# A nanobody against an archaeal protein adenylyltransferase

## The starting design

The target is a protein adenylyltransferase from Archaea, possibly a single domain of it, and the binder is a 117-residue nanobody. Every structure and outcome described here is a computational prediction, judged at the modelled interface, and none has been measured.

Target sequence: MKTKSEVLKILETDFQFLRENFHVDKIGLFGSYARQEQSEKSDLDLLINFETTPDFIQLVELEGYLSDLLDIKVEILTSGGIKDRVRPNIMKDMEFVKVKSK

Starting nanobody: QVQLQESGGGLVQAGGSLRLSCAASGSISSNSIMGWYRQAPGKQRELVAVIHRRAERYADSVKGRFTISRDNAKNTVYLQMDSLRPEDTAVYYCNASDTGYSGDNYWGQGTQVTVSS

A model of the two together, with the target as the first chain:
Amino acid sequence: MKTKSEVLKILETDFQFLRENFHVDKIGLFGSYARQEQSEKSDLDLLINFETTPDFIQLVELEGYLSDLLDIKVEILTSGGIKDRVRPNIMKDMEFVKVKSK
Amino acid sequence: QVQLQESGGGLVQAGGSLRLSCAASGSISSNSIMGWYRQAPGKQRELVAVIHRRAERYADSVKGRFTISRDNAKNTVYLQMDSLRPEDTAVYYCNASDTGYSGDNYWGQGTQVTVSS
Repeated sequence: MKTKSEVLKILETDFQFLRENFHVDKIGLFGSYARQEQSEKSDLDLLINFETTPDFIQLVELEGYLSDLLDIKVEILTSGGIKDRVRPNIMKDMEFVKVKSK
Repeated sequence: QVQLQESGGGLVQAGGSLRLSCAASGSISSNSIMGWYRQAPGKQRELVAVIHRRAERYADSVKGRFTISRDNAKNTVYLQMDSLRPEDTAVYYCNASDTGYSGDNYWGQGTQVTVSS
């Protein structure tokens, strides 16, 4: 079972690949992993912003890739997919992946 | 070359269940996206469910009722359909696509699912 810090570091290290191959702009960690309350069966919840709006197939492709990279089932939420009434709960625990300038 | 063959369709009463199977022949990568689409008479083909590695996604209309799964050893993908409704009546098609720029795309011939009241 990976920790919050391990997940963030792996995503940070892979971020250039994600930007170049999946058009990822920003990644936020929320849910049980962000609160450090995860169990072995917990999904990893990621909020991901993209340079262009992804379609359904692009999302499942990225989820599969990240799930294998992290060895955790990943669920991606896009900004457009967040209902207003649940946004505060998602954002209060949010921790964003650090992006280095190149 | 990949060939896809669906099976498991039929007539079922509302509230019932069916399990569709899609067997793939030929070389299909474990990295392929596989999925199920459906088309009712007079409607456009719509996505039902897709699976890629351990990730799966569902159309809102079937979420909670349908489950996609994959058996890599049998080169087969399944669609478990529970709590069926008359509006689920359609021809169901299996699809396999390679991820990447080539975009090779394979379709089965379809299997009819009919849900009666």

Numbering is sequential along each chain, with no antibody scheme applied. Target residues are labelled as such, and all others belong to the nanobody.

The design lies along a helix spanning target F56 to D68, mostly through CDR2. At the hydrophobic end, framework L47 covers target F56, and V50 covers target F56 and V60. H52 and CDR1's I33 sit against target V60 and E61, with H52 hydrogen-bonding to the backbone of the latter. CDR3's T99 also touches target E61.

Three arginines meet the acidic side of the site. R53 forms a salt bridge with target D68, R54 with target D68 and D71, and R57 with target E63, which A55 also rests against.

Each round is built on the best design so far, called the reference, and compared with it.

## CDR2 around target F56 and V60

Round 1 tries Y58F/T99S, and computed binding is about unchanged. Position 58 only grazes target F56, with or without its hydroxyl. Serine, lacking threonine's methyl, loosens the contact with target E61, and I33 slips off target V60. These contacts appear to matter little, and the starting design remains the reference.

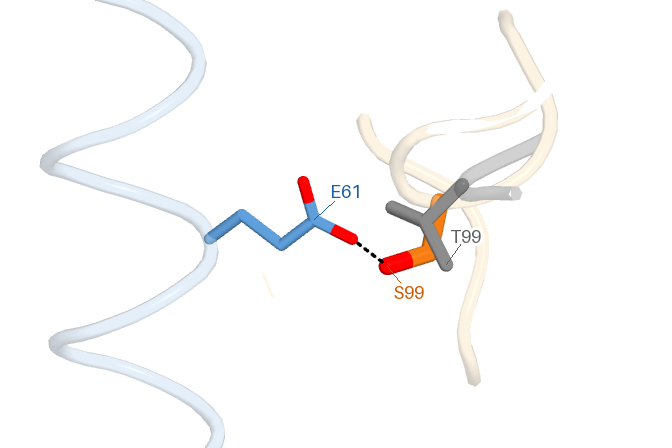
T99S beside target E61, with the old side chain in gray, the new one in orange and target residues in blue. Each close-up shows one of several predicted models, with close polar atoms joined by dashes; some don't hold up in repeat predictions, and the text doesn't count them.

Round 2, H52F/A59P, is predicted to bind better. F52 gives up histidine's hydrogen bond but keeps target V60 and E61 and extends to target G64. Glycine leaves an exposed patch of helix that a flat, nonpolar ring can plausibly cover. P59 settles against target F56, which alanine only brushed.

Nearby, R54 gains a hydrogen bond to the backbone of target S67, while I33, V50 and R53 each lose some packing. Either swap could account for the gain, and both enter the reference.

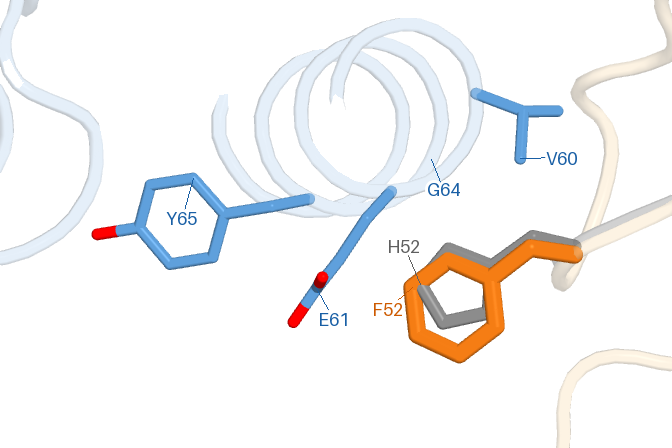
H52F among target V60, E61, G64 and Y65.

With F52Y/Y58V in round 3, the calculation shows no real preference. Tyrosine covers the same residues as phenylalanine, and valine at 58 stays at the fringe of target F56. A new salt bridge from E56 to target K73 and small packing shifts bring no net benefit. Position 52 seems to tolerate a hydroxyl on its ring, but neither swap is kept.

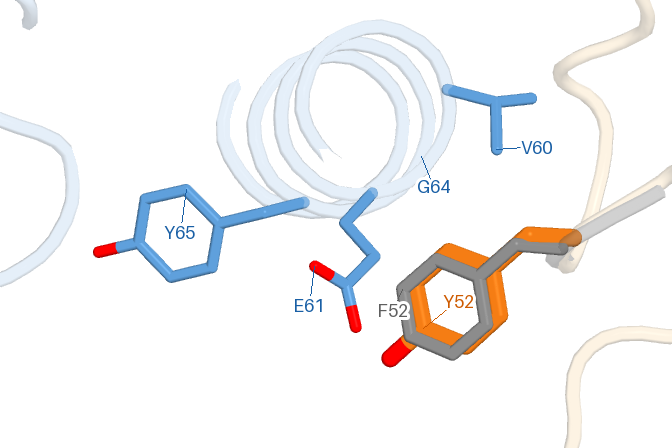
F52Y against target V60, E61, G64 and Y65.

## The CDR2 turn and its neighbours

Round 4 makes R54L/A55Y, which is far less likely to bind, by the model. No reliable pose emerges, so any explanation rests on the reference contacts. Leucine cannot reproduce R54's salt bridges to target D68 and D71 or its hydrogen bond to target S67. Tyrosine also adds a large ring where alanine sits close against target E63.

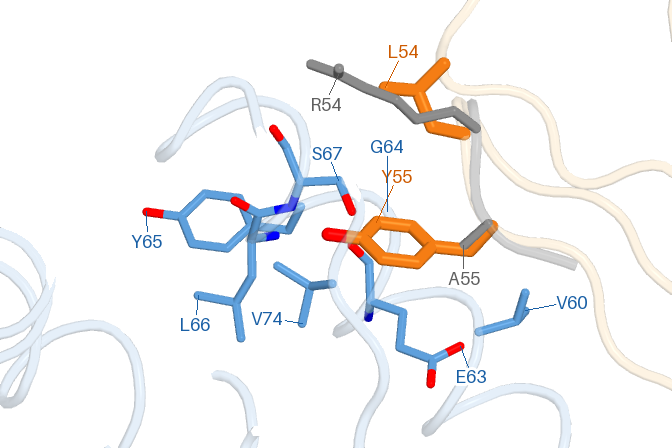
R54L/A55Y laid onto the reference pose, near target E63, G64 and S67.

In round 5, I33L/A55R sends computed binding sharply down, and the nanobody's placement becomes uncertain. I33 lies only lightly against target I57, V60 and E61, and leucine is a modest change. Arginine at 55 might seem a natural partner for target E63, but it may not fit alanine's space, and it adds charge to an arginine-rich loop.

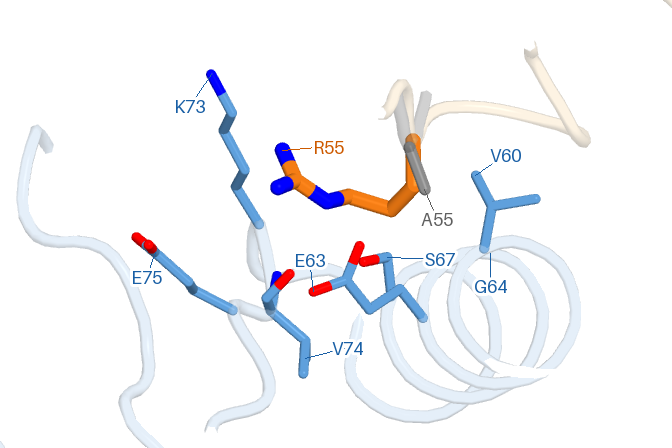
A55R near target E63, S67, K73 and E75.

F52I/Y58F, in round 6, is strongly disfavored by the calculation, which finds no dependable pose. Y58F was part of a neutral pair in round 1, so suspicion falls on position 52. Isoleucine is hydrophobic, but its branched shape probably cannot cover target V60, E61 and G64 as a ring does.

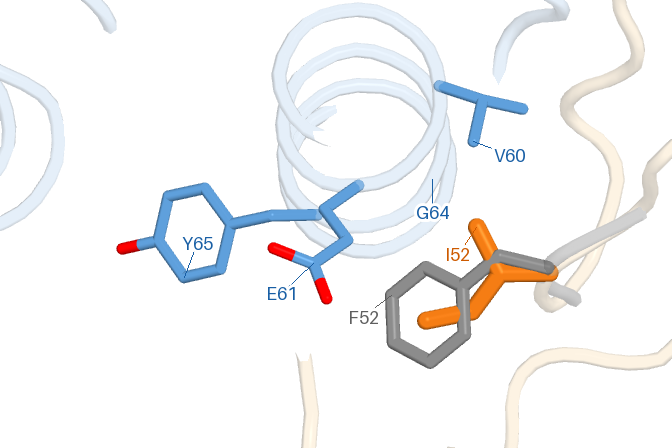
F52I beside target V60, E61, G64 and Y65.

Round 7 brings R53K/A55G, predicted to bind far worse. The model cannot settle on a complex, although both swaps look mild. Lysine keeps the charge but lacks the flat guanidinium group that may help R53 lie over target G64 and pair with target D68. Glycine removes the methyl touching target E63 and could loosen the turn.

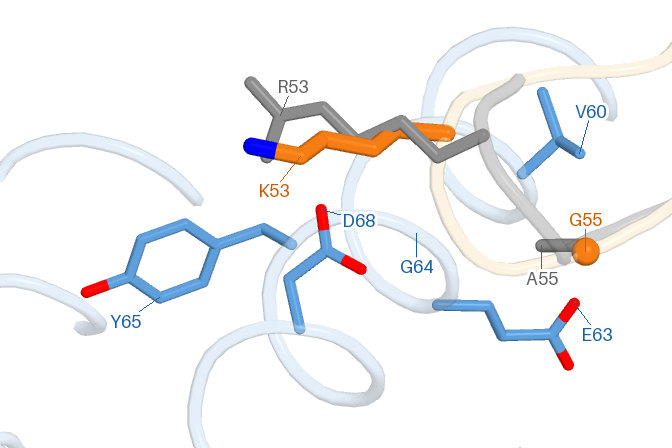
R53K/A55G placed on the reference pose, with target E63, G64 and D68.

For R53N/A55K in round 8, computed binding falls steeply, again without a trustworthy pose. Asparagine is short and neutral, so it cannot keep the salt bridge to target D68. Lysine at 55 evidently does not compensate, and its length may be a problem in itself.

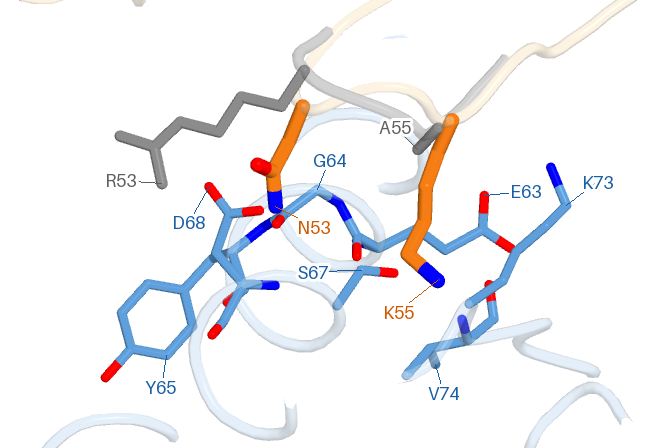
R53N/A55K overlaid on the reference pose, near target E63, G64, D68 and K73.

The calculation heavily disfavors round 9's A55Q/E56R and leaves the pose unresolved. Glutamine adds bulk at the close contact with target E63. E56 only skims target V60, E63 and K73, but reversing its charge could introduce repulsion from that lysine.

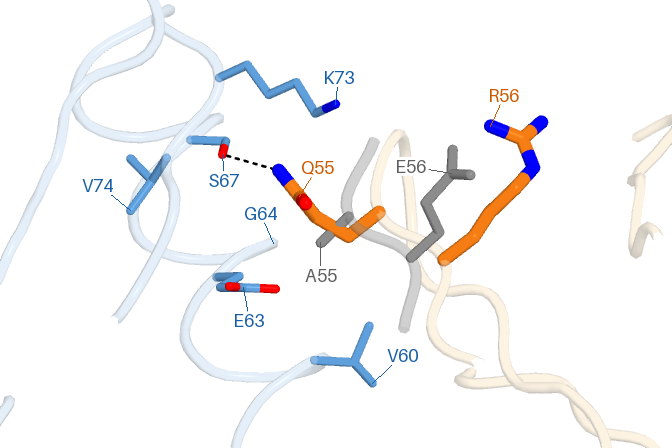
A55Q/E56R near target V60, E63 and K73.

Round 10, I33G/Y58W, is much less likely to bind, by the model, and yields no credible complex. Both original residues touch the target only lightly, so the contacts do not explain a loss this large. Glycine may remove support for neighbouring side chains, or tryptophan may crowd target F56.

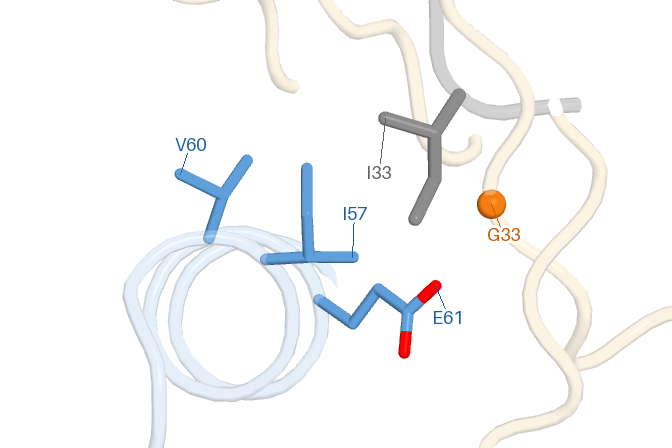
I33G facing target I57, V60 and E61.

R53K/R57V follows in round 11 and is predicted to bind much worse, with no well-defined pose. R57 normally runs along target F56, L59 and V60, pairs with target E63 and hydrogen-bonds to the backbone of target I76. Valine has neither the reach nor the polar tip for this, though R53K may share responsibility. The round 2 design is still the reference.

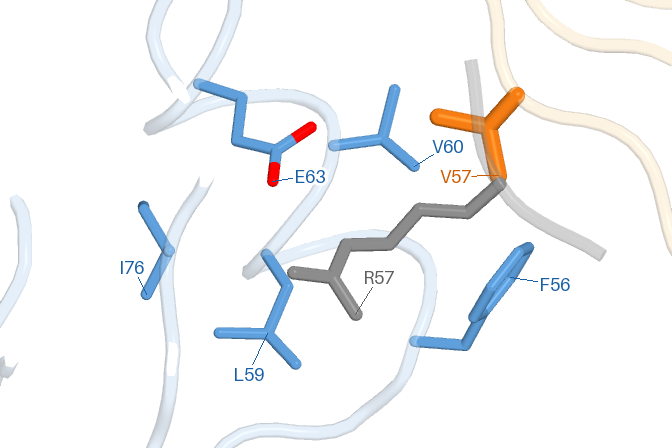
R57V beside target F56, L59, V60, E63 and I76.

## CDR3 and the rim of the site

In round 12, S97K/D98G raises computed binding. Neither old residue holds a steady target contact, and afterwards K97 only brushes target I57 while G98 still has none. The gains lie elsewhere: the backbone of G100 hydrogen-bonds to target E61, and I33 closes onto the same residue. Glycine may let the loop adjust, and the more positive charge may suit this acidic surface. Both swaps are carried forward.

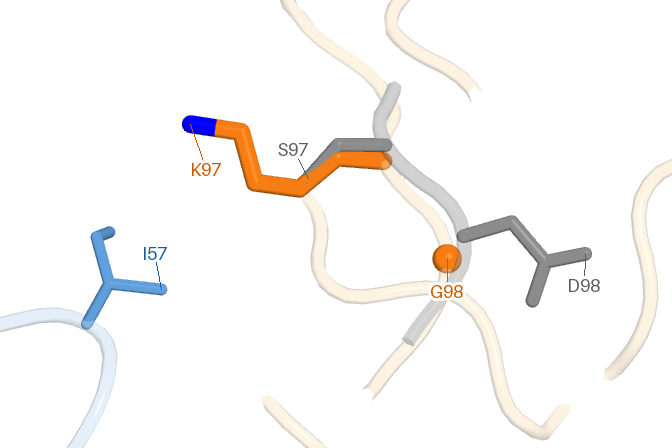
S97K/D98G near target I57.

Round 13 tests E56T/G100A, which the calculation favors. A100 keeps the backbone hydrogen bond to target E61 and adds packing against target I57 and Q58. I33 and L47 also close onto target I57, and R57 gains contact with target V60, while T99 eases off target E61.

T56 remains peripheral but removes a negative charge near target E63. Better burial of target I57 is a plausible cause, though the swaps are not tested separately. This becomes the reference.

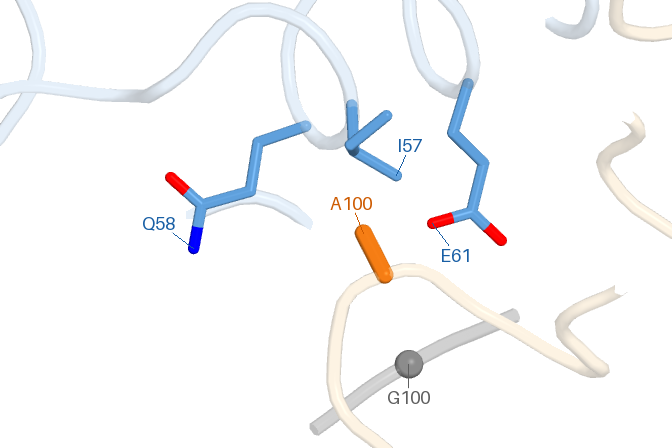
G100A with target I57, Q58 and E61, the old binder laid onto the new pose.

## CDR2 and CDR3 along the helix

F52H/A55Y, in round 14, is predicted to bind far worse, and the model cannot place it with confidence. Histidine presumably gives back the contact with target G64, but the starting design docked with H52. Tyrosine at 55, also present in round 4, is the likelier main cause.

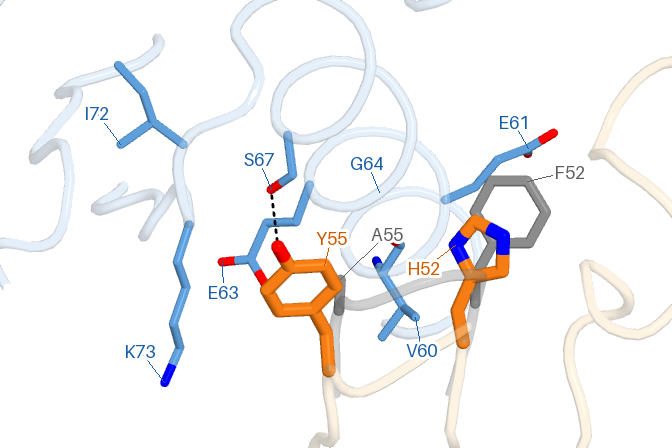
F52H/A55Y near target V60, E61, E63 and G64.

Round 15 introduces A55G/Y101D, and computed binding drops a long way. The nanobody adopts a different pose. G55 has no steady contact where alanine met target E63. Y101 lay against target H23 and Q58, whereas D101 ends up near target E6, a like charge. Losing contacts in both loops may be what dislodges the original arrangement.

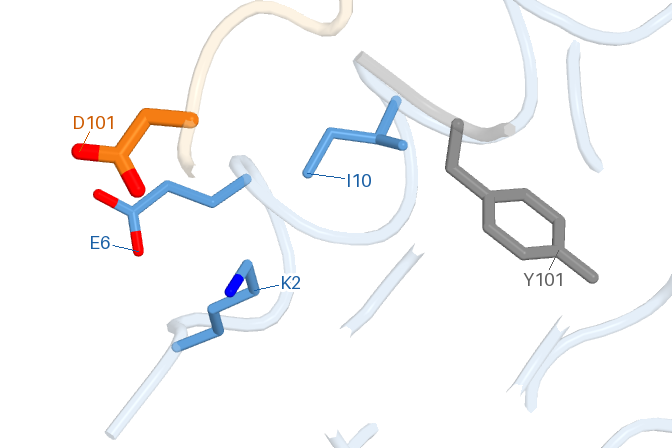
Y101D near target K2, E6 and I10, the old binder laid onto the new pose.

By the model, round 16's F52L/T99D is far less likely to bind, with no convincing pose. Leucine, like isoleucine, offers no flat ring for target V60, E61 and G64. T99 only grazes target E61, but aspartate would put a negative charge beside that glutamate.

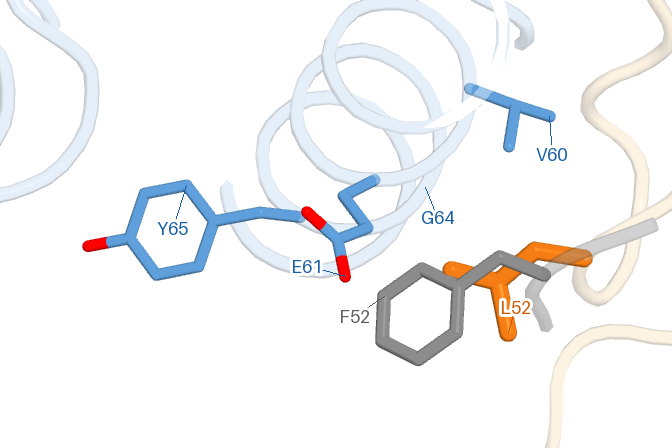
F52L against target V60, E61, G64 and Y65.

## The assembled interface

The best design overall comes from round 13 and carries H52F/E56T/A59P/S97K/D98G/G100A. It is predicted to bind far better than the start, with a confidently modelled interface.

Final nanobody: QVQLQESGGGLVQAGGSLRLSCAASGSISSNSIMGWYRQAPGKQRELVAVIFRRATRYPDSVKGRFTISRDNAKNTVYLQMDSLRPEDTAVYYCNAKGTAYSGDNYWGQGTQVTVSS

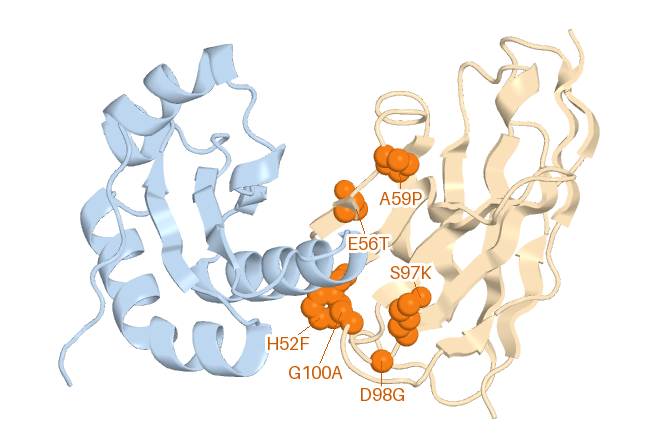
The final complex, with the target in pale blue, the nanobody in pale orange and side chains that differ from the start as orange spheres.

## What this target wants

The predictions favor nonpolar cover for target F56, I57 and V60, supplied by I33, L47, V50, P59 and A100. At position 52 they favor phenylalanine or tyrosine over target V60, E61 and G64. Variants with leucine or isoleucine there score far worse in predicted binding.

For target E63, D68 and D71, they favor keeping arginines at 53, 54 and 57, and even lysine looks doubtful at 53. Alanine is the safest choice at 55, since every variant with a larger residue or glycine there is strongly disfavored. All swaps come in pairs, so these single-position preferences are inferences.

In CDR3, the predictions favor K97 and G98 together, a backbone hydrogen bond from position 100 to target E61, and Y101 against target H23 and Q58. They argue against acidic residues at 99 or 101, glycine at 33 combined with tryptophan at 58, and a charge reversal at 56 combined with more bulk at 55.